Client: What surface does this minibinder cover on its target, the WYL domain-containing protein from Paenibacillus?

Consultant: Mostly a stretch of beta strands, where exposed isoleucines lie beside polar and acidic side chains. The binder has 92 residues and meets this surface mainly with its first and fourth helices. Every complex here is a computed model, and every outcome a prediction rather than a measurement.

Client: Here is the target sequence: MIQNYIGRTVQIIYNDRNRKISIRTIEVRAVRDSKVKAFCLDANAPRTFNIEQIIDVELVKQRAG

And here is the starting binder: ELSEKEIIKIIFRRLMRAAYRYLKEAGVIKSDEEIQEEFKRLIDETEKKGPSKESVAKGLALARIAMKALSPEERKRFRELVEAFKRAFENQ

Each mutant is compared with the reference, the best design so far. What happens with Ile7Glu and Ile11Val in the binder's first helix?

Consultant: The mutant is predicted to bind worse. In the reference, Ile7 rests on the target's Ile23 and Ile11 on its Ile13; the mutant has no reliable placement. A charge beside a hydrophobic patch and a shorter side chain could each cost packing, but their effects cannot be separated.

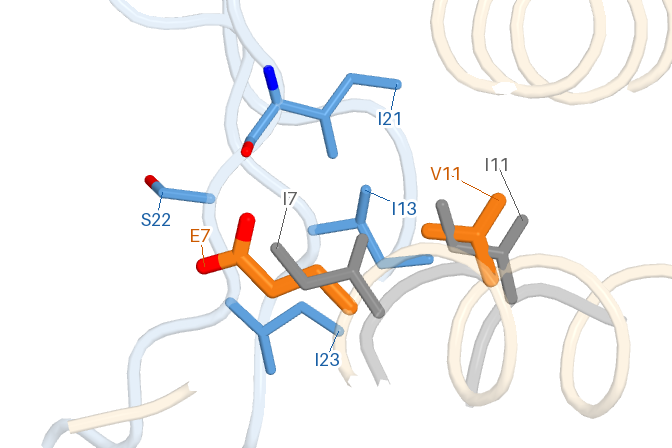
Ile7Glu and Ile11Val near target Ile13, Ile21 and Ile23, with old side chains gray, new ones orange and target residues blue. In every panel, a dashed line is a polar contact in that particular model; only those that persist from model to model count as bonds in the text.

Client: What about Ile11Met alone?

Consultant: Predicted binding is about the same, so the reference stays. Methionine keeps the contact with target Ile13 and also reaches target Ile21, as does the binder's Ile7. A flexible hydrophobic side chain seems acceptable here, though the added contacts bring no clear gain.

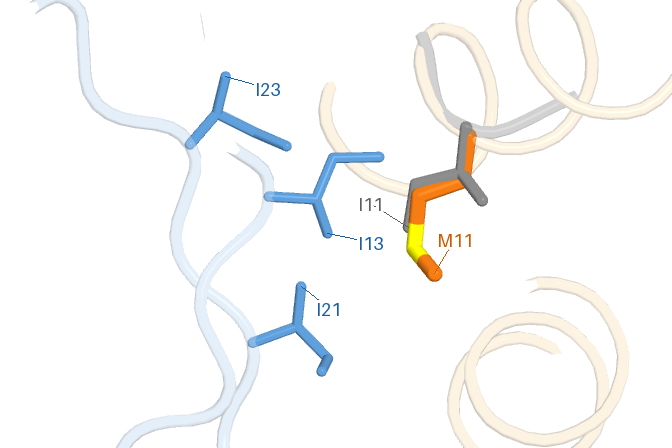
Ile11Met beside target Ile13, Ile21 and Ile23.

Client: And Arg14Glu, further along that helix?

Consultant: It is predicted to bind worse. Arg14 forms salt bridges with the target's Asp56 and Glu58, hydrogen-bonds to its Gln11 through both side chain and backbone, and leans on its Ile13. With glutamate, no dependable complex emerges, plausibly because a negative charge now faces acidic neighbors.

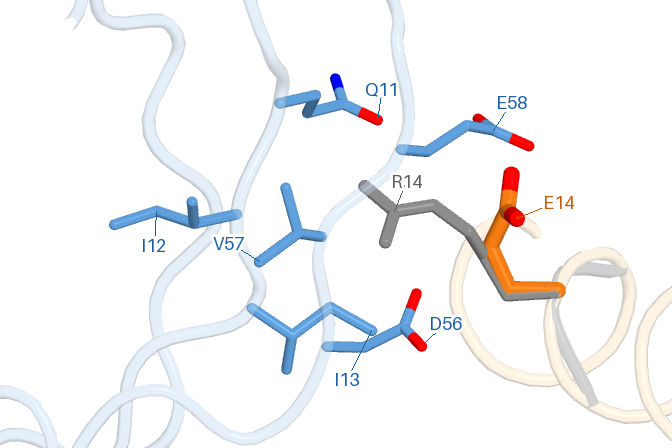
Arg14Glu laid onto the reference pose, near target Gln11, Asp56 and Glu58.

Client: How do Glu80Arg and Ala84Leu fare in the fourth helix?

Consultant: They leave predicted binding essentially level and are not kept. Glu80 only grazes target Ile55, whereas Arg80 lies against it and hydrogen-bonds to the backbone of target Glu52. Leu84 covers target Ile21 and Ile55, as alanine does, and binder Ile11 gains contact with that same Ile21. The contacts don't explain why nothing improves.

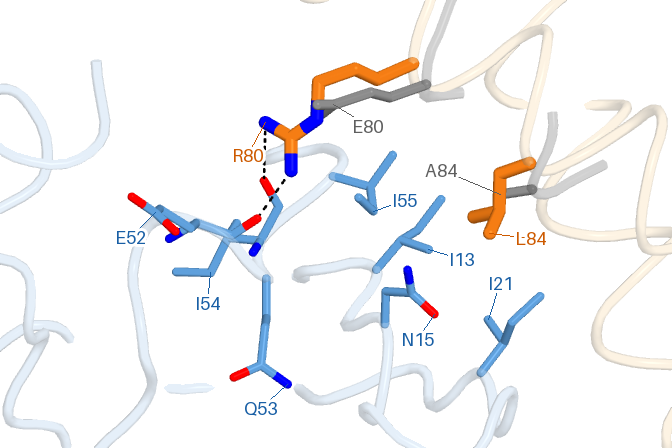
Glu80Arg and Ala84Leu with target Ile21, Glu52 and Ile55.

Client: What of Ala84Ser with Arg87Lys, in the same helix?

Consultant: This pair is predicted to bind worse, and its position on the target is uncertain. In the reference, Ala84 sits on target Ile21 and Ile55, while Arg87 touches target Arg19 despite their like charges. Serine's hydroxyl may suit the isoleucines poorly, but neither change is tested alone.

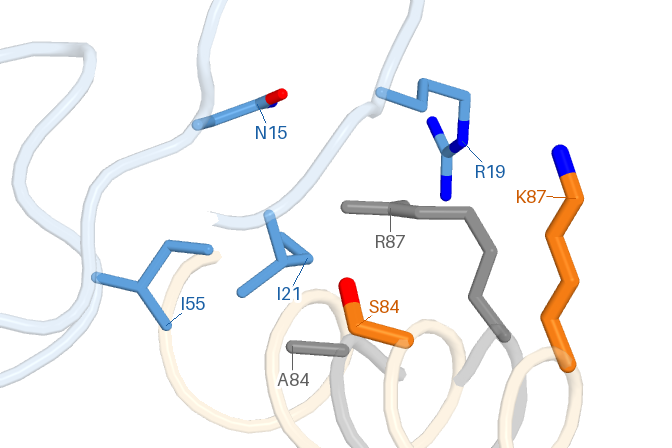
Ala84Ser and Arg87Lys near target Arg19, Ile21 and Ile55.

Client: Back in the first helix, what does Ile7Phe do?

Consultant: Worse binding is predicted. Ile7 fits against target Ile23, and with phenylalanine the binder finds no convincing fit. Hydrophobicity alone appears insufficient; the ring may be too bulky or awkwardly shaped.

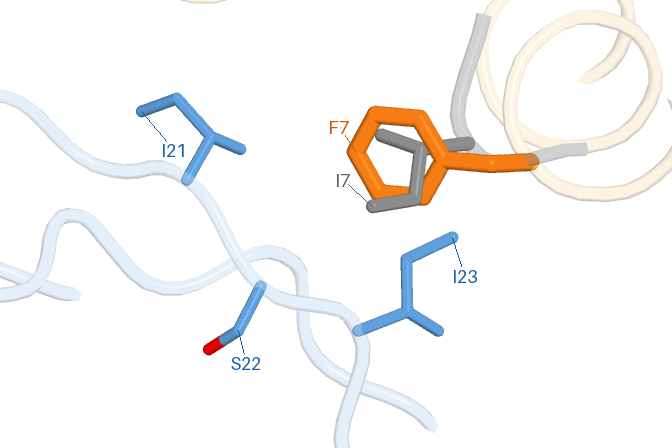
Ile7Phe beside target Ile21, Ser22 and Ile23.

Client: How about Arg14Asn?

Consultant: That mutant is predicted to bind worse, with no trustworthy arrangement on the target. Asparagine can hydrogen-bond, but it is short and neutral, so it probably cannot replace arginine's links to target Gln11, Asp56 and Glu58.

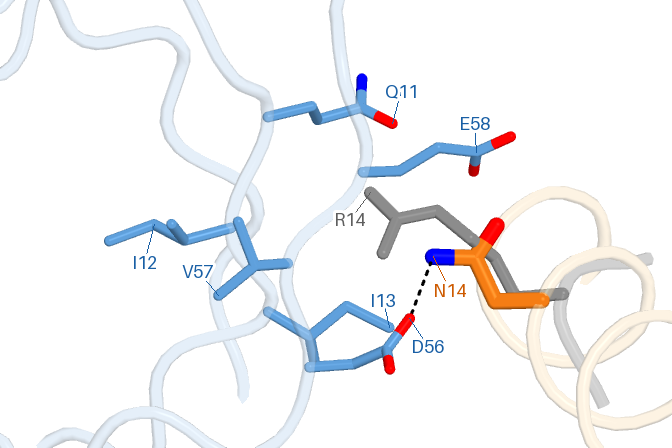
Arg14Asn with target Gln11, Ile13, Asp56 and Glu58.

Client: And the neighboring changes Arg13Met and Arg14Met?

Consultant: Together they are predicted to bind worse. Both arginines pair with target Glu58, and Arg14 also with target Asp56. Methionine offers length without charge, so lost salt bridges may be why this mutant cannot be placed reliably. Each change's share is unknown.

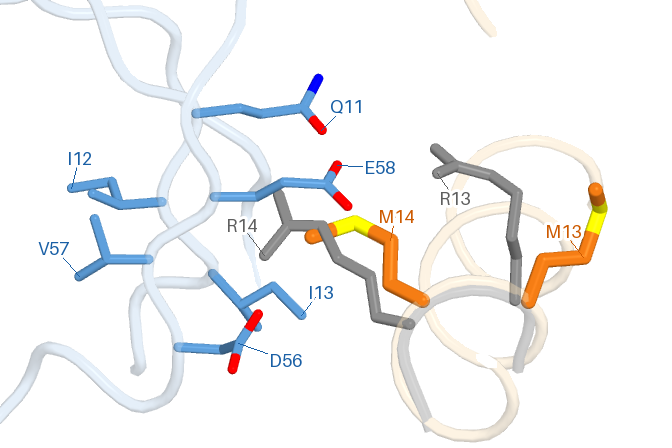
Arg13Met and Arg14Met laid onto the reference pose, near target Gln11, Asp56 and Glu58.

Client: What about Leu2Lys, in the binder's opening loop?

Consultant: The prediction is much the same, and Leu2 stays. Either side chain lies against target Ile23. Presumably the hydrocarbon part of lysine can stand in for leucine.

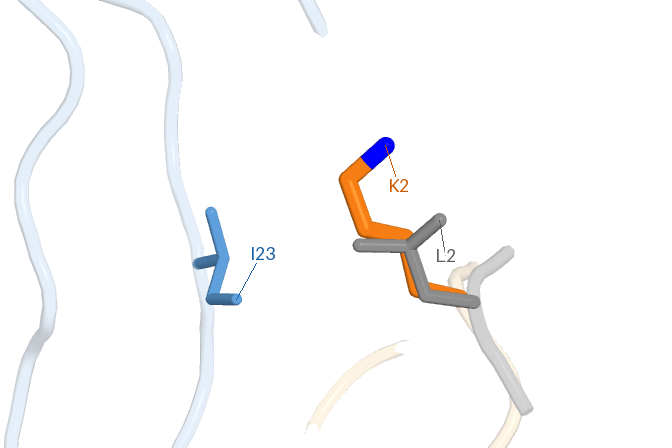
Leu2Lys beside target Ile23.

Client: What comes of Arg14His with Arg87Lys?

Consultant: This mutant is predicted to bind better and becomes the reference, with both changes kept. His14 gives up arginine's salt bridges but hydrogen-bonds to target Gln11 and Asp56, nestling against target Ile13, Asp56 and Glu58. Binder Arg13 gains a hydrogen bond to that Gln11 too. Lys87 only brushes target Arg19, which may ease repulsion. This comparison alone cannot assign the credit.

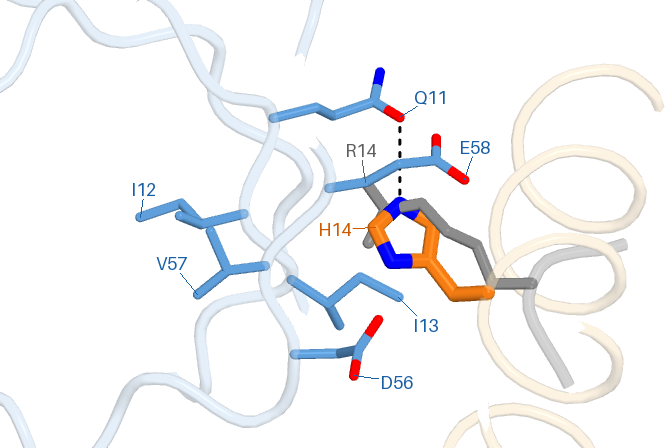
Arg14His among target Gln11, Ile13, Asp56 and Glu58.

Client: From there, what about Ile10Tyr and Leu81Phe?

Consultant: Predicted binding is far worse. Ile10, in the first helix, rests on target Ile23, and Leu81, in the fourth, on target Ile55 and Asp56. The mutant has no credible docking, perhaps because one or both rings crowd the interface.

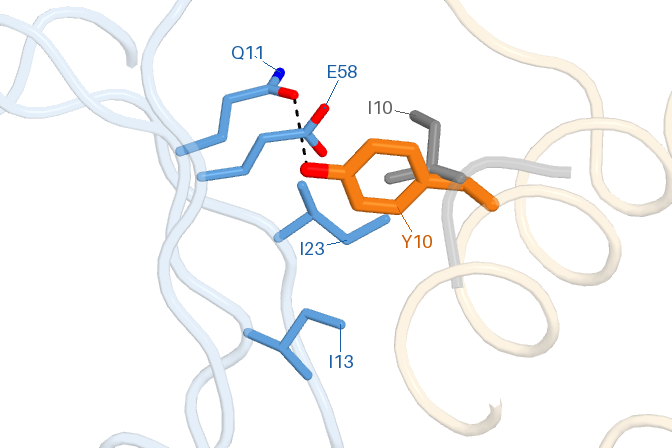
Ile10Tyr near target Gln11, Ile13, Ile23 and Glu58.

Client: And Ile11Tyr with His14Ile?

Consultant: They are predicted to bind far worse, leaving the complex poorly defined. Ile11 only skims target Ile13, Ile21 and Ile23, but tyrosine may still be too large there. Isoleucine at 14 cannot make histidine's hydrogen bonds to target Gln11 and Asp56. Either change could be responsible.

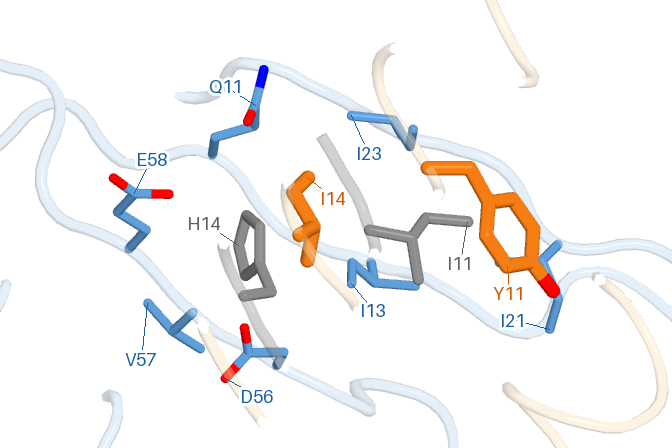
Ile11Tyr and His14Ile with target Gln11, Ile13, Ile21, Ile23 and Asp56.

Client: What does His14Leu do by itself?

Consultant: It too is predicted to bind far worse, with no reliable placement. Leucine is roughly histidine's size but offers no side-chain hydrogen bonds to target Gln11 or Asp56. That suggests filling this polar site is not enough.

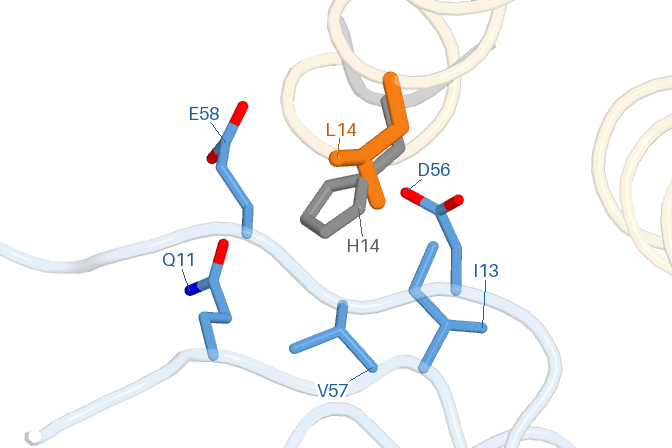
His14Leu laid onto the reference pose, near target Gln11, Asp56 and Glu58.

Client: How about His14Arg together with Leu81Met?

Consultant: The combination is predicted to bind far worse. It replaces histidine's contacts around target Gln11 and Asp56 and alters the side chain resting on target Ile55. The modeled complex is too uncertain to show new contacts, and methionine's own effect remains unknown.

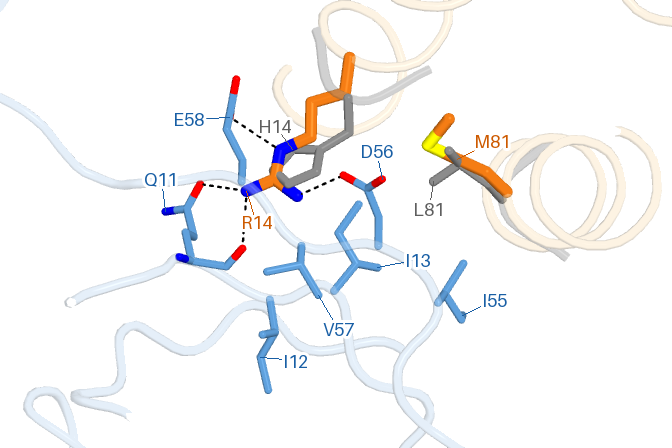
His14Arg and Leu81Met near target Gln11, Ile55, Asp56 and Glu58.

Client: What happens with Arg77Lys in the fourth helix?

Consultant: Better binding is predicted, so Lys77 joins the reference. Arg77 hydrogen-bonds to the backbone of target Ile54. Lysine keeps that bond, also reaches the backbone of target Ile51 and lies against target Glu52. Its compact charged tip may fit among the backbone carbonyls more easily. Elsewhere, binder Arg21 gains a salt bridge with target Asp56, and binder Leu81 meets target Ile13.

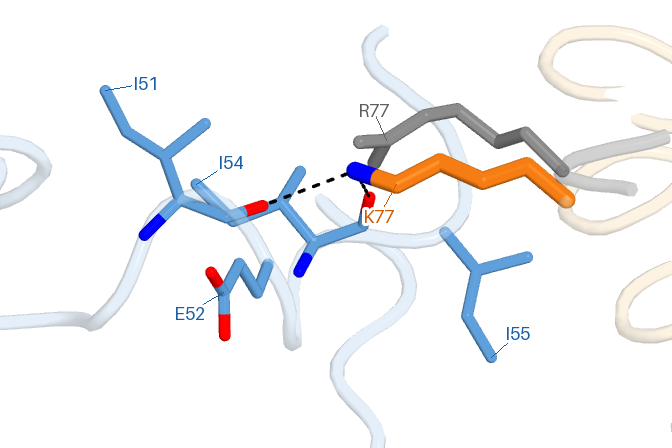
Arg77Lys with target Ile51, Glu52, Ile54 and Ile55.

Client: And His14Arg alone, on this reference?

Consultant: It is predicted to bind far worse. His14 here hydrogen-bonds to target Gln11, Asp56 and Glu58. Arginine still bonds to the glutamine and forms salt bridges with both acids, but binder Arg13 loses its hydrogen bond to target Gln11, and binder Arg13 and Arg17 lose their packing against target Glu58. This isolates histidine's advantage, which may lie in leaving its neighbors room to engage.

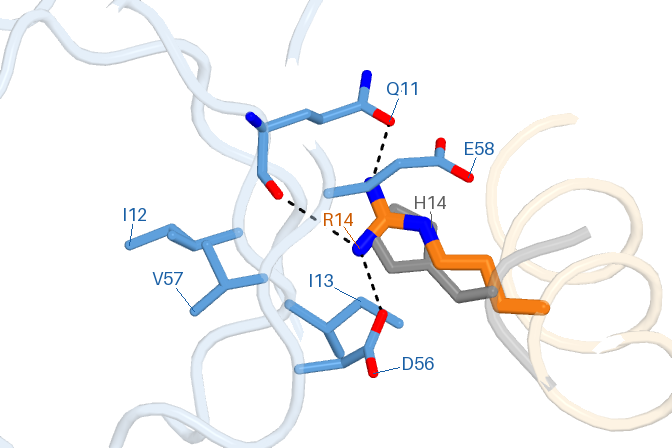
His14Arg among target Gln11, Ile13, Asp56 and Glu58.

Client: What about Ile11Leu with Glu80Gln?

Consultant: The pair is predicted to bind better, and both changes enter the reference. Leu11 settles against target Ile13, which Ile11 hardly reaches in the previous reference. Gln80 retains contact with target Ile55 and adds a hydrogen bond to target Asn15, while binder Lys77 now also meets that Ile55. Closer packing, the new bond or both could account for the gain.

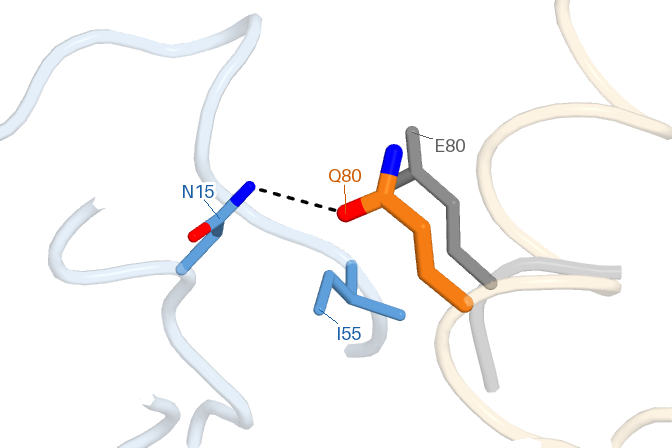
Glu80Gln beside target Asn15 and Ile55.

Client: How does His14Arg fare with Leu81Phe?

Consultant: Far worse binding is predicted, with no dependable fit. In the reference, His14 bonds to target Gln11, Asp56 and Glu58, and Leu81 touches target Ile13 and Asp56. Losing histidine is already costly alone, so phenylalanine cannot be singled out for blame.

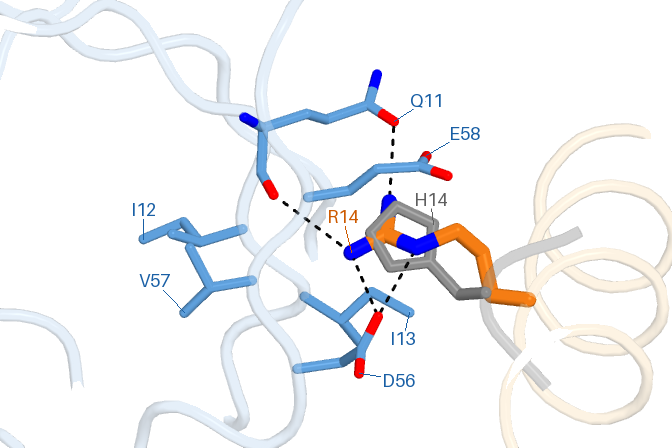
His14Arg near target Gln11, Ile13, Asp56 and Glu58.

Client: And Ile10Ser with Gln80Leu?

Consultant: This mutant is predicted to bind worse. Ile10 rests on target Ile23, whereas serine makes only glancing contact with that residue and target Gln11. Leu80 still covers target Ile55 but loses the hydrogen bond to target Asn15. Both losses plausibly contribute.

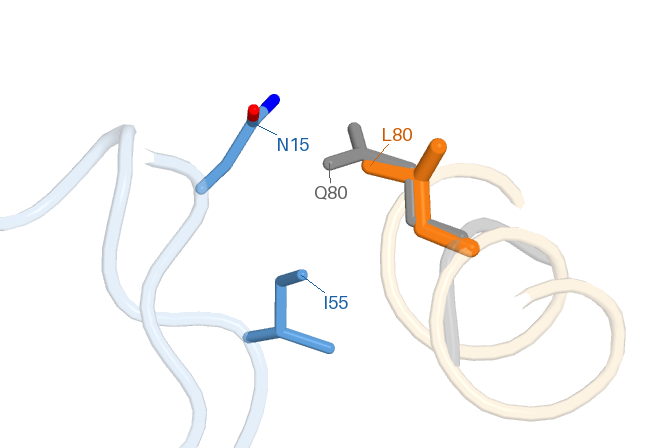
Gln80Leu beside target Asn15 and Ile55.

Client: Which design is best overall?

Consultant: The one carrying Ile11Leu, Arg14His, Arg77Lys, Glu80Gln and Arg87Lys. It is predicted to bind far better than the start, and its interface is modeled with confidence. Its sequence is: ELSEKEIIKILFRHLMRAAYRYLKEAGVIKSDEEIQEEFKRLIDETEKKGPSKESVAKGLALARIAMKALSPEERKKFRQLVEAFKKAFENQ

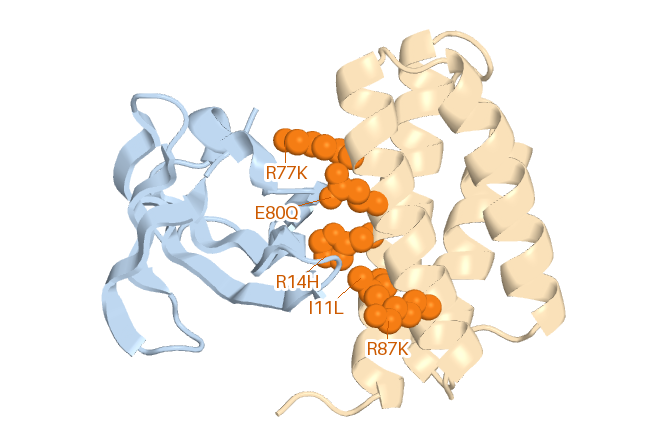
The whole final complex, with the target pale blue, the binder pale orange and side chains that differ from the start as orange spheres.

Client: So what does this target want from a binder?

Consultant: The predictions favor histidine at binder position 14, hydrogen-bonding to the target's Gln11, Asp56 and Glu58. Around it, binder Arg13, Arg17 and Arg21 supply salt bridges to those acids. Arginine and leucine do far worse than histidine at 14, and glutamate and asparagine do worse than arginine.

Over the target's Ile13, Ile21 and Ile23, they favor aliphatic side chains: the binder's Ile7, Ile10, Leu11, Leu81 and Ala84. In the fourth helix, they favor lysine at 77 for the backbone of target Ile51 and Ile54, and glutamine at 80 for target Asn15, although Gln80's benefit appears only together with Leu11. Binder position 2 accepts leucine or lysine, and Lys87 has no separately established benefit.

The predictions argue against aromatic rings at binder positions 7, 10, 11 and 81, and against acidic or small polar side chains on that isoleucine patch. Of those warnings, only the one about phenylalanine at 7 rests on a single change; the rest come from pairs and are less certain.